# Fitting a minibinder to bacterial phosphoglycerate mutase

The binder covers a patch of bacterial phosphoglycerate mutase formed by two loops and their flanking helices, where acidic side chains surround a tryptophan, two isoleucines and a proline.

Target sequence: MKMKKKNFCTLYLIRHGETEWNREKIIMGHIDTPLTETGLRQASELAAFLEPVRFSAVYSSDSPRAVRTTAIAAGIASSSIRKMVELRERDFSRFEGTSATLFREQNKESLLTKDALPEPERWHFKIADCVESDNSIATRITSVLRHISQSHFGETVLVGTHGGPIRFLLVKLGFAPYGSLPSGTFKNCGYVVLESDGEIFTIKEVNGVERHESSNSK

Starting binder, 66 residues: DEREELLRALRRSFRKASRALREFVKSGSKDLALSQRFAAEYERAYEALREADPDMDELGDFYDDD

Here is the predicted structure of the unmutated complex.
Amino acid sequence: MKMKKKNFCTLYLIRHGETEWNREKIIMGHIDTPLTETGLRQASELAAFLEPVRFSAVYSSDSPRAVRTTAIAAGIASSSIRKMVELRERDFSRFEGTSATLFREQNKESLLTKDALPEPERWHFKIADCVESDNSIATRITSVLRHISQSHFGETVLVGTHGGPIRFLLVKLGFAPYGSLPSGTFKNCGYVVLESDGEIFTIKEVNGVERHESSNSK
Amino acid sequence: DEREELLRALRRSFRKASRALREFVKSGSKDLALSQRFAAEYERAYEALREADPDMDELGDFYDDD
């Protein structure tokens, strides 16, 4: 049992602010789009909320929308942010820039197949050969956060990322059942507070999840 | 000056590409190949603008045109 140790890292994970493609329901993946005026306001409100927190280091996905949000939230220059590709959103490859509706129609049978699979197989299922699996996302976000935590024992860090990585991380950590956090359920500029001893993560706070009503298809 | 004219042209090009993609999405078209062409034009215009204006994170430029 671990109590009162200064060898824990505290991590604040944030999702970037609203972008134009969030508003229009267009898939981003690795393609970037500007934050909306609402997205910038969300980041500023998050900055005000986080003002009492002293961050020893600031990390982000290298996606400009995440870098910009994180810079605002932390009150620092973008050049001071440590950028990591492992914090990126799902790679949607050739579907980036398509509407969510068109993506679902193009991949309808594949999505039905995925939904029918037992949970272990669903994690590894690729909706299309070019689209990253849920397991790949969960694995890289967990690995990079573990690496970060091992560099910051006794410290608090800010980590800017995307909805996908946060949702699958929350599922892996037991916050919600697999499939119960579809796209859109974790709000722009929502945040998660984690504590880690360098190997295990404990969720301390989740802000920005709406878990009411039936889950729809992904 | 030439830099200002370039930036103005690149912003105009980006706004045009952004509007075209949005109109295509609103049309409800199921043409994936055409969707990908609009996305590619958007990305190209955005990247050109970002390269020419590293400080383009400023508001206003994208929200003033309709």

Every structure and binding outcome here comes from prediction, and none has been measured.

At the start, the binder's first helix lies against target Trp21 and Ile26, its second runs along the target loop from Ile31 to Pro34, and its third reaches target Pro34 to Glu37. All replacements are in the binder. Each mutant is built from and compared with the working design, the best so far.

## The helical face and its adjoining loops

Ser18 to Asn with Tyr42 to Gln is predicted to be severely damaging. In helix 2, Tyr42 rests on target Trp21 and Thr33, while Ser18 in helix 1 only grazes target Glu20. The mutant cannot be placed reliably, so loss of the aromatic packing is only a plausible cause.

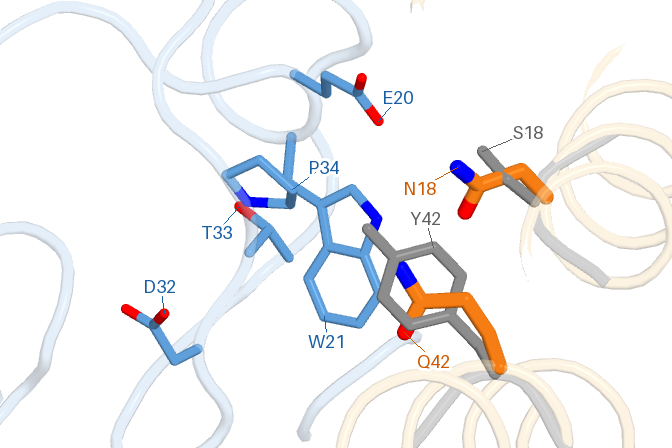
Tyr42 to Gln and Ser18 to Asn, overlaid on the earlier pose, with old side chains gray, new ones orange, and target Glu20, Trp21 and Asp32 to Pro34 blue. The close-ups each come from a single predicted structure, whose polar contacts are dashed; the text follows the consensus of the predictions, so the two can differ.

With Glu43 to Lys and Asp57 to Gln, the modelled interface improves. Position 43 in helix 2 stays against target Ile31. In the loop after that helix, Gln57 keeps the backbone hydrogen bond to target Arg68 and adds one through its side chain. Shedding two negative charges near an acidic surface may also help. This mutant becomes the working design.

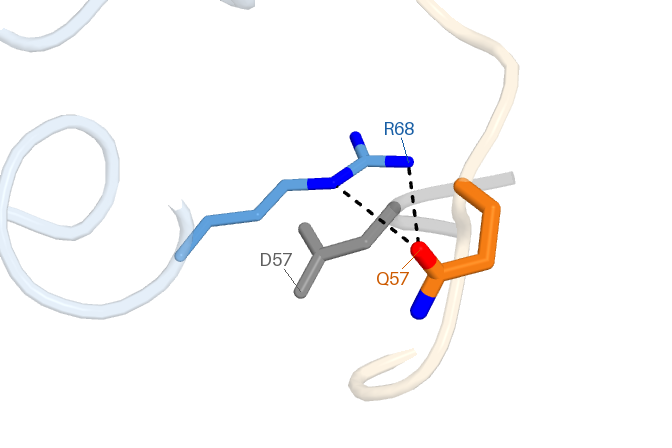
Asp57 to Gln beside target Arg68.

Combining Leu21 to Ser, Tyr42 to Trp and Arg50 to Leu is expected to reduce affinity sharply. No dependable pose emerges. Serine may be too small to cover target Trp21 and Ile26 as Leu21 does, tryptophan may crowd the Tyr42 site, and Arg50's contact with target Pro64 is also at risk.

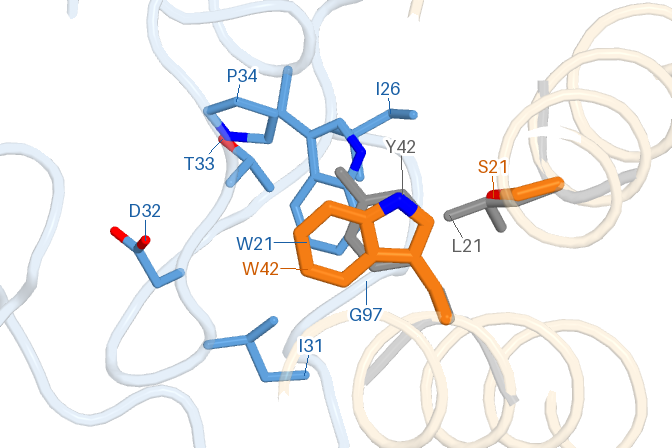
Tyr42 to Trp and Leu21 to Ser, overlaid on the earlier pose near target Trp21, Ile26 and Thr33.

Tyr46 to Gln with Tyr63 to Phe is predicted to be damaging. From helix 2, Tyr46 hydrogen-bonds to target Asp32 and lies across Asp32, Thr33 and Pro34. Glutamine reaches only Asp32, bonding to its backbone. In helix 3, position 63 loses its contact with target Glu20, and the binder shifts.

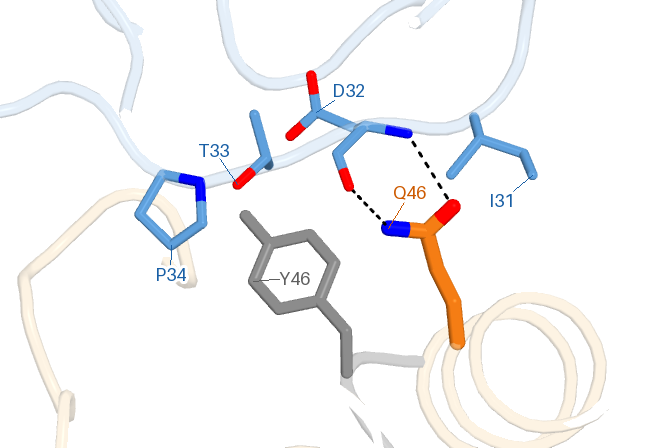
Tyr46 to Gln along target Ile31, Asp32, Thr33 and Pro34.

After Lys43 to Arg and Arg50 to Lys, the modelled interface deteriorates. Both form salt bridges, Arg43 with target Glu96 and Lys50 with target Asp62. However, the binder moves, separating its Phe14, Leu32 and Gln36 from target Pro34, Phe95 and Arg94, respectively. The new charge pairs apparently do not repay those losses.

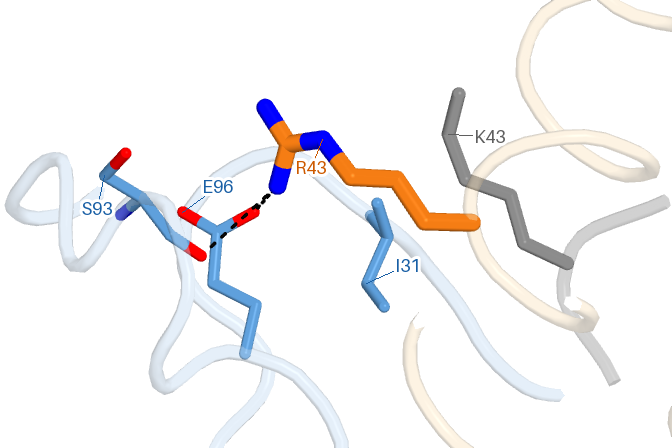
Lys43 to Arg with target Ile31, Ser93 and Glu96.

Together, Lys26 to His, Lys30 to Leu and Glu58 to Asp are expected to enhance affinity. His26 in helix 1 gains a hydrogen bond to target Glu24. In the following loop, Leu30 settles against target Leu102 and Glu105, which lysine only brushes. Position 58 trades a like-charge approach to target Glu37 for contact with target Leu40. Any of these could contribute, and all three are carried forward.

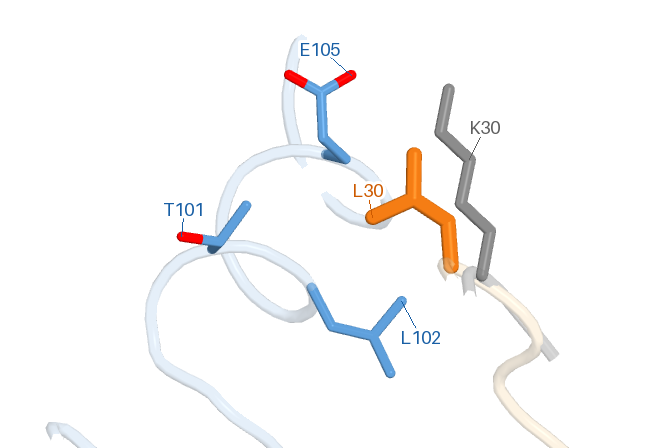
Lys30 to Leu facing target Thr101, Leu102 and Glu105.

## Helix 2 and the target's Asp32 loop

The mutant carrying His26 to Lys, Tyr46 to Asn and Tyr63 to Ile is expected to reduce affinity. Lys26 gives up the hydrogen bond to target Glu24, and Ile63 the one to target Glu20. Asn46 bonds to the backbone of target Asp32 but supplies none of the ring's packing. A new salt bridge from binder Arg50 to that aspartate seems insufficient compensation.

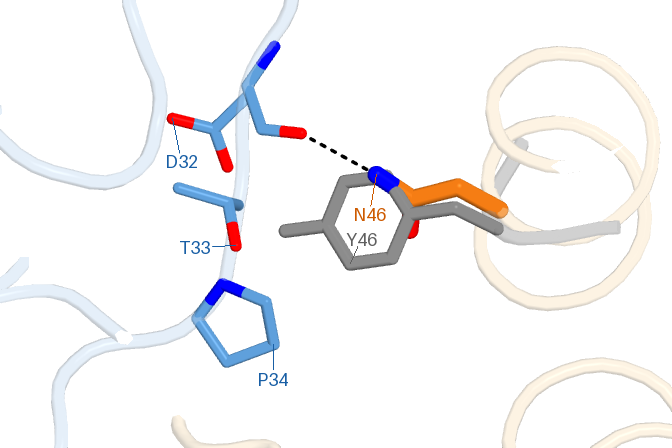
Tyr46 to Asn beside target Asp32, Thr33 and Pro34.

Pairing Leu30 to Tyr with Tyr46 to Asn is predicted to be strongly damaging. The binder's placement becomes uncertain, leaving no new contacts to interpret. Asparagine presumably again leaves the target loop uncovered, and tyrosine may fit poorly where Leu30 meets target Leu102.

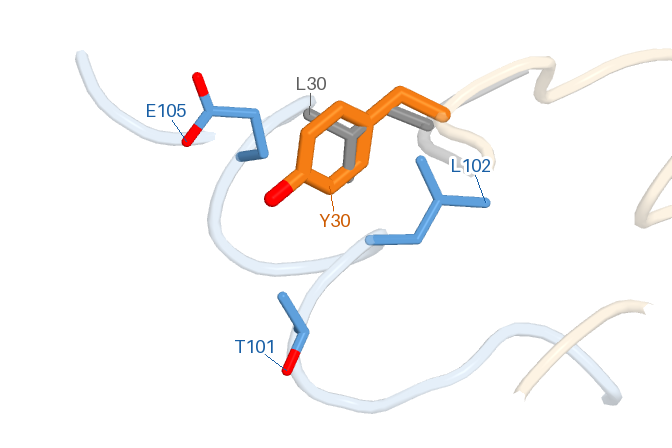
Leu30 to Tyr near target Thr101, Leu102 and Glu105.

With Leu30 to Met and Tyr46 to Phe, the modelled interface deteriorates markedly. Lacking the hydroxyl, Phe46 cannot hydrogen-bond to target Asp32, and it exchanges target Thr33 and Pro34 for Pro64. Met30 keeps target Leu102 but swaps Glu105 for Thr101. A ring alone may be inadequate at position 46, though the methionine could share responsibility.

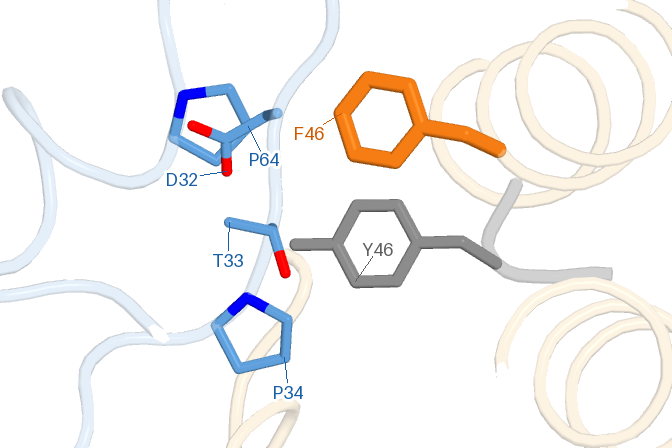
Tyr46 to Phe among target Asp32, Thr33, Pro34 and Pro64.

Tyr42 to Val plus Gln57 to Glu is expected to reduce affinity greatly. In the working design, Tyr42 hydrogen-bonds to target Glu20 and Thr33, whereas valine retains only the packing against target Trp21. The binder shifts, and position 57, by now only skimming target Arg68, ends up against target Ser78.

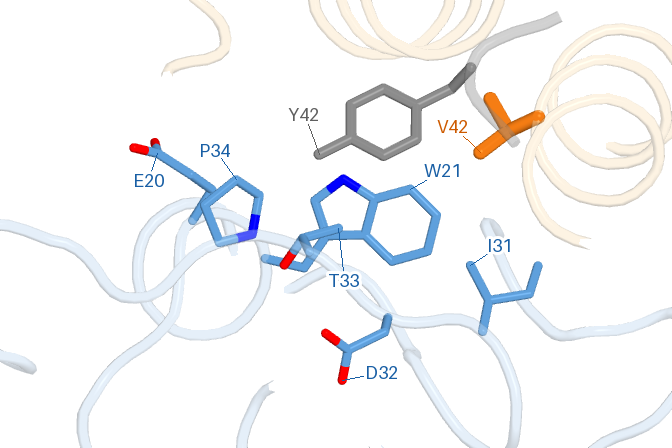
Tyr42 to Val with target Glu20, Trp21 and Thr33.

Tyr46 to Val and Asp58 to Met are predicted to be highly damaging together. Valine scarcely reaches target Asp32, and position 58 leaves target Leu40 for Val67. In the altered pose, binder Leu21 and Leu30 lose target Ile26 and Glu105, suggesting that the disturbance spreads across the interface.

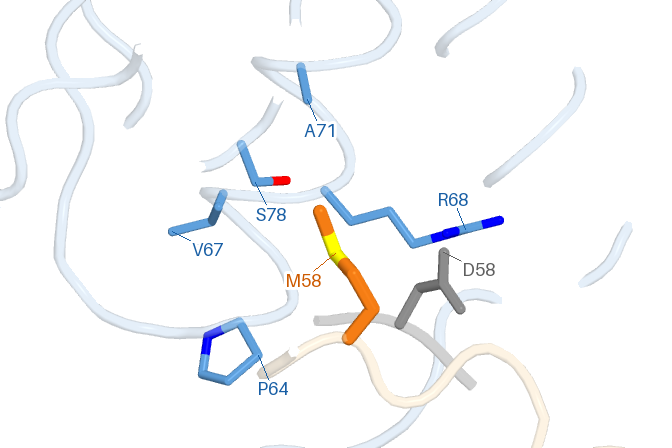
Asp58 to Met near target Val67 and Arg68, with the old binder overlaid on the new pose.

Under Tyr42 to Arg and Lys43 to Arg, the modelled interface deteriorates steeply. Arg42 still touches target Trp21 and bonds to Thr33, and Arg43 stays on target Ile31. Position 42 loses its bond to target Glu20 and its packing against Thr33, but these modest changes do not fully explain so large a decline.

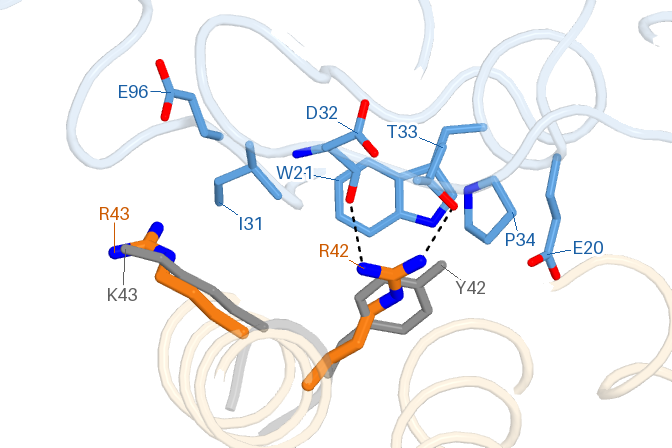
Tyr42 to Arg and Lys43 to Arg beside target Glu20, Trp21, Ile31 and Thr33.

Tyr42 to Leu with Tyr63 to Arg is expected to reduce affinity drastically. Both tyrosines hydrogen-bond to target Glu20, and the mutant has no trustworthy pose. Leucine could not make that bond, which fits the inference that position 42 needs more than hydrophobic bulk.

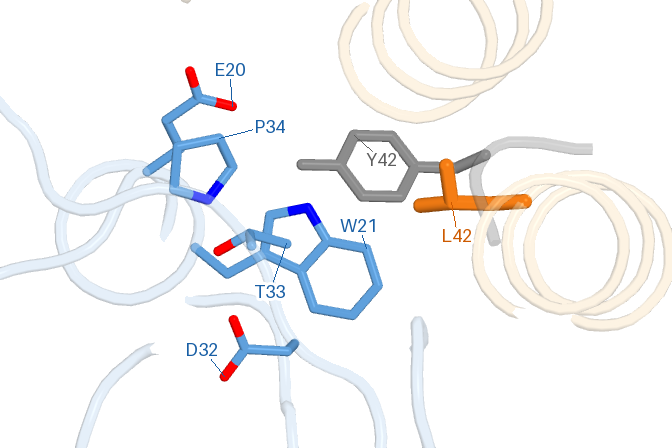
Tyr42 to Leu near target Glu20, Trp21 and Thr33.

## Around the target's Glu20, Gly97 and Pro34

Leu21 to His with Asp64 to Lys is predicted to be advantageous. In helix 1, His21 preserves the packing against target Trp21 and Ile26 and adds a hydrogen bond to the backbone of target Gly97. Binder Arg22 gains a salt bridge with target Glu20, and binder Leu59 pairs backbones with target Leu35, although binder Phe14 and Val25 each lose packing. Lys64, in the tail, makes no lasting contact but might help through charge. Both replacements enter the working design.

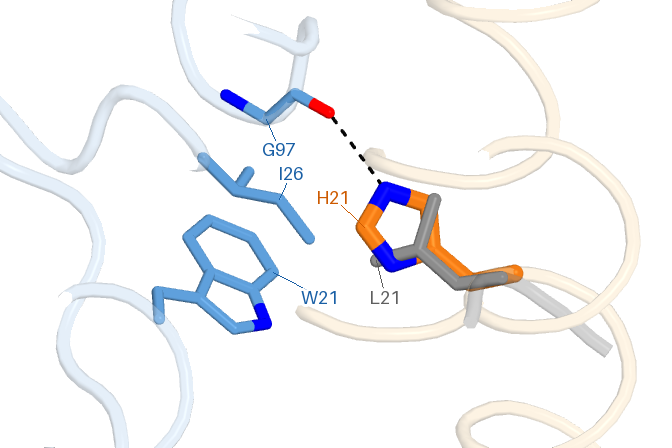
Leu21 to His among target Trp21, Ile26 and Gly97.

Asp61 to Glu and Tyr63 to Leu, both in helix 3, are predicted to be tolerated, with essentially no change. Position 61 remains unengaged, while position 63 leaves target Glu20 for Pro34. As the pose adjusts, a salt bridge from binder Lys43 to target Glu96 may offset the one binder Arg22 loses. The working design stays as it is.

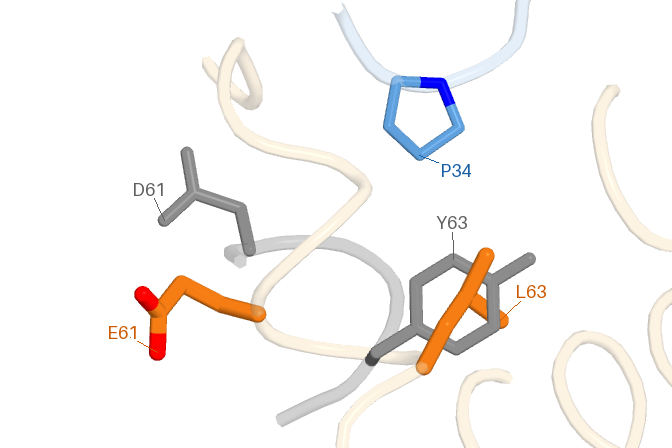
Tyr63 to Leu and Asp61 to Glu with target Pro34, the old binder overlaid on the new pose.

With Ser18 to Glu, His21 to Phe and Leu32 to Ile, the modelled interface deteriorates severely. Glu18 loses serine's hydrogen bond to target Glu20 and may be repelled by it. Phe21 touches target Gly97 but cannot bond to its backbone. The binder shifts, and position 32 in helix 2 trades target Phe95 for Leu102.

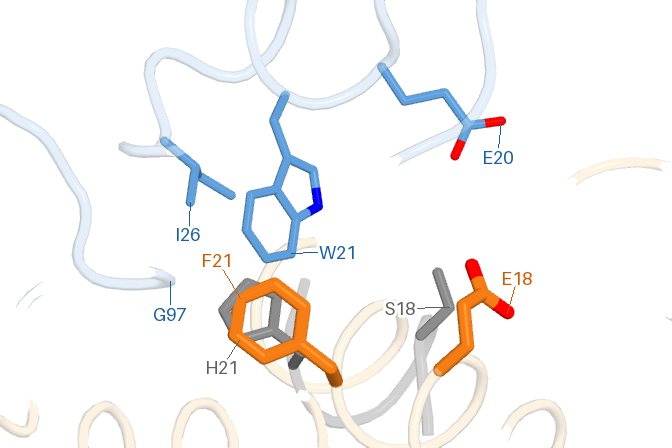
His21 to Phe and Ser18 to Glu near target Glu20, Trp21, Ile26 and Gly97.

The combination of Asp31 to Glu, Ala39 to Leu and Tyr63 to Ala is predicted to be very damaging. Ala39 in helix 2 sits against target Gly97. Leucine also reaches target Trp21 and Ile31, but its bulk may disturb binder Tyr42, which loses its bond to target Glu20. Ala63 hardly reaches that glutamate, and the binder's loop position 31 is peripheral in either form.

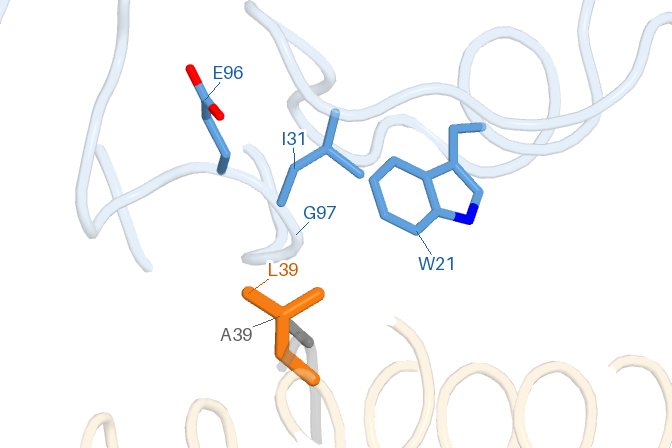
Ala39 to Leu with target Trp21, Ile31, Glu96 and Gly97.

Tyr46 to Glu alongside Phe62 to Met is expected to reduce affinity. Glu46 puts a negative charge beside target Asp32, probably turning a hydrogen-bonded contact into a repulsive one. In helix 3, Met62 does not maintain phenylalanine's packing against target Pro34.

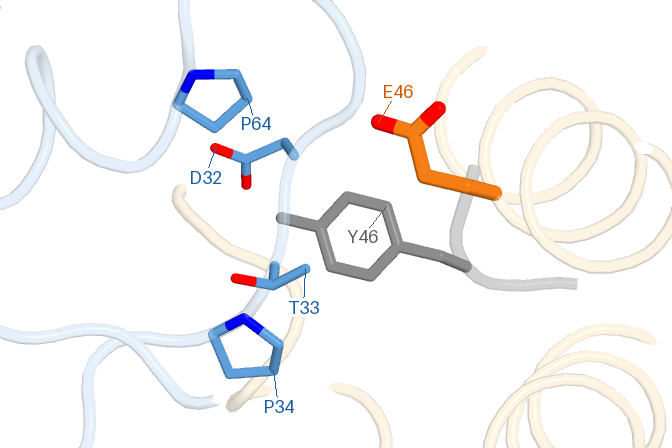
Tyr46 to Glu beside target Asp32, Thr33, Pro34 and Pro64.

## The whole interface

The best design carries Leu21 to His, Lys26 to His, Lys30 to Leu, Glu43 to Lys, Asp57 to Gln, Glu58 to Asp and Asp64 to Lys. Its interface is confidently predicted and, as modelled, greatly improved over the start.

Final sequence: DEREELLRALRRSFRKASRAHREFVHSGSLDLALSQRFAAEYKRAYEALREADPDMQDLGDFYKDD

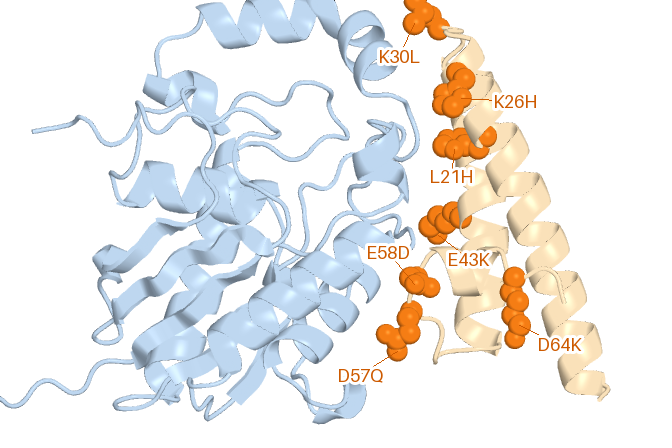
The final complex, with the target pale blue, the binder pale orange and side chains that differ from the start as orange spheres.

The predictions favor a binder centered on two tyrosines that combine ring packing with hydrogen bonding: Tyr42 against target Glu20, Trp21 and Thr33, and Tyr46 across target Asp32 to Pro34. Every mutant replacing either fares worse, although each also carries other replacements.

Around them, the favored binder has a side chain at 21 that both packs and hydrogen-bonds, as histidine does, a hydrogen-bonding partner for target Glu24 at 26, and leucines at 30 and 32 facing target Leu102 and Phe95. It keeps small residues at 18 and 39, with glutamine at 57 and aspartate at 58 near target Arg68 and Leu40. Position 63 can accept leucine in place of tyrosine.

The predictions argue against placing acidic side chains beside target Glu20 or Asp32, adding bulk at binder position 39, or gaining salt bridges at the cost of established packing.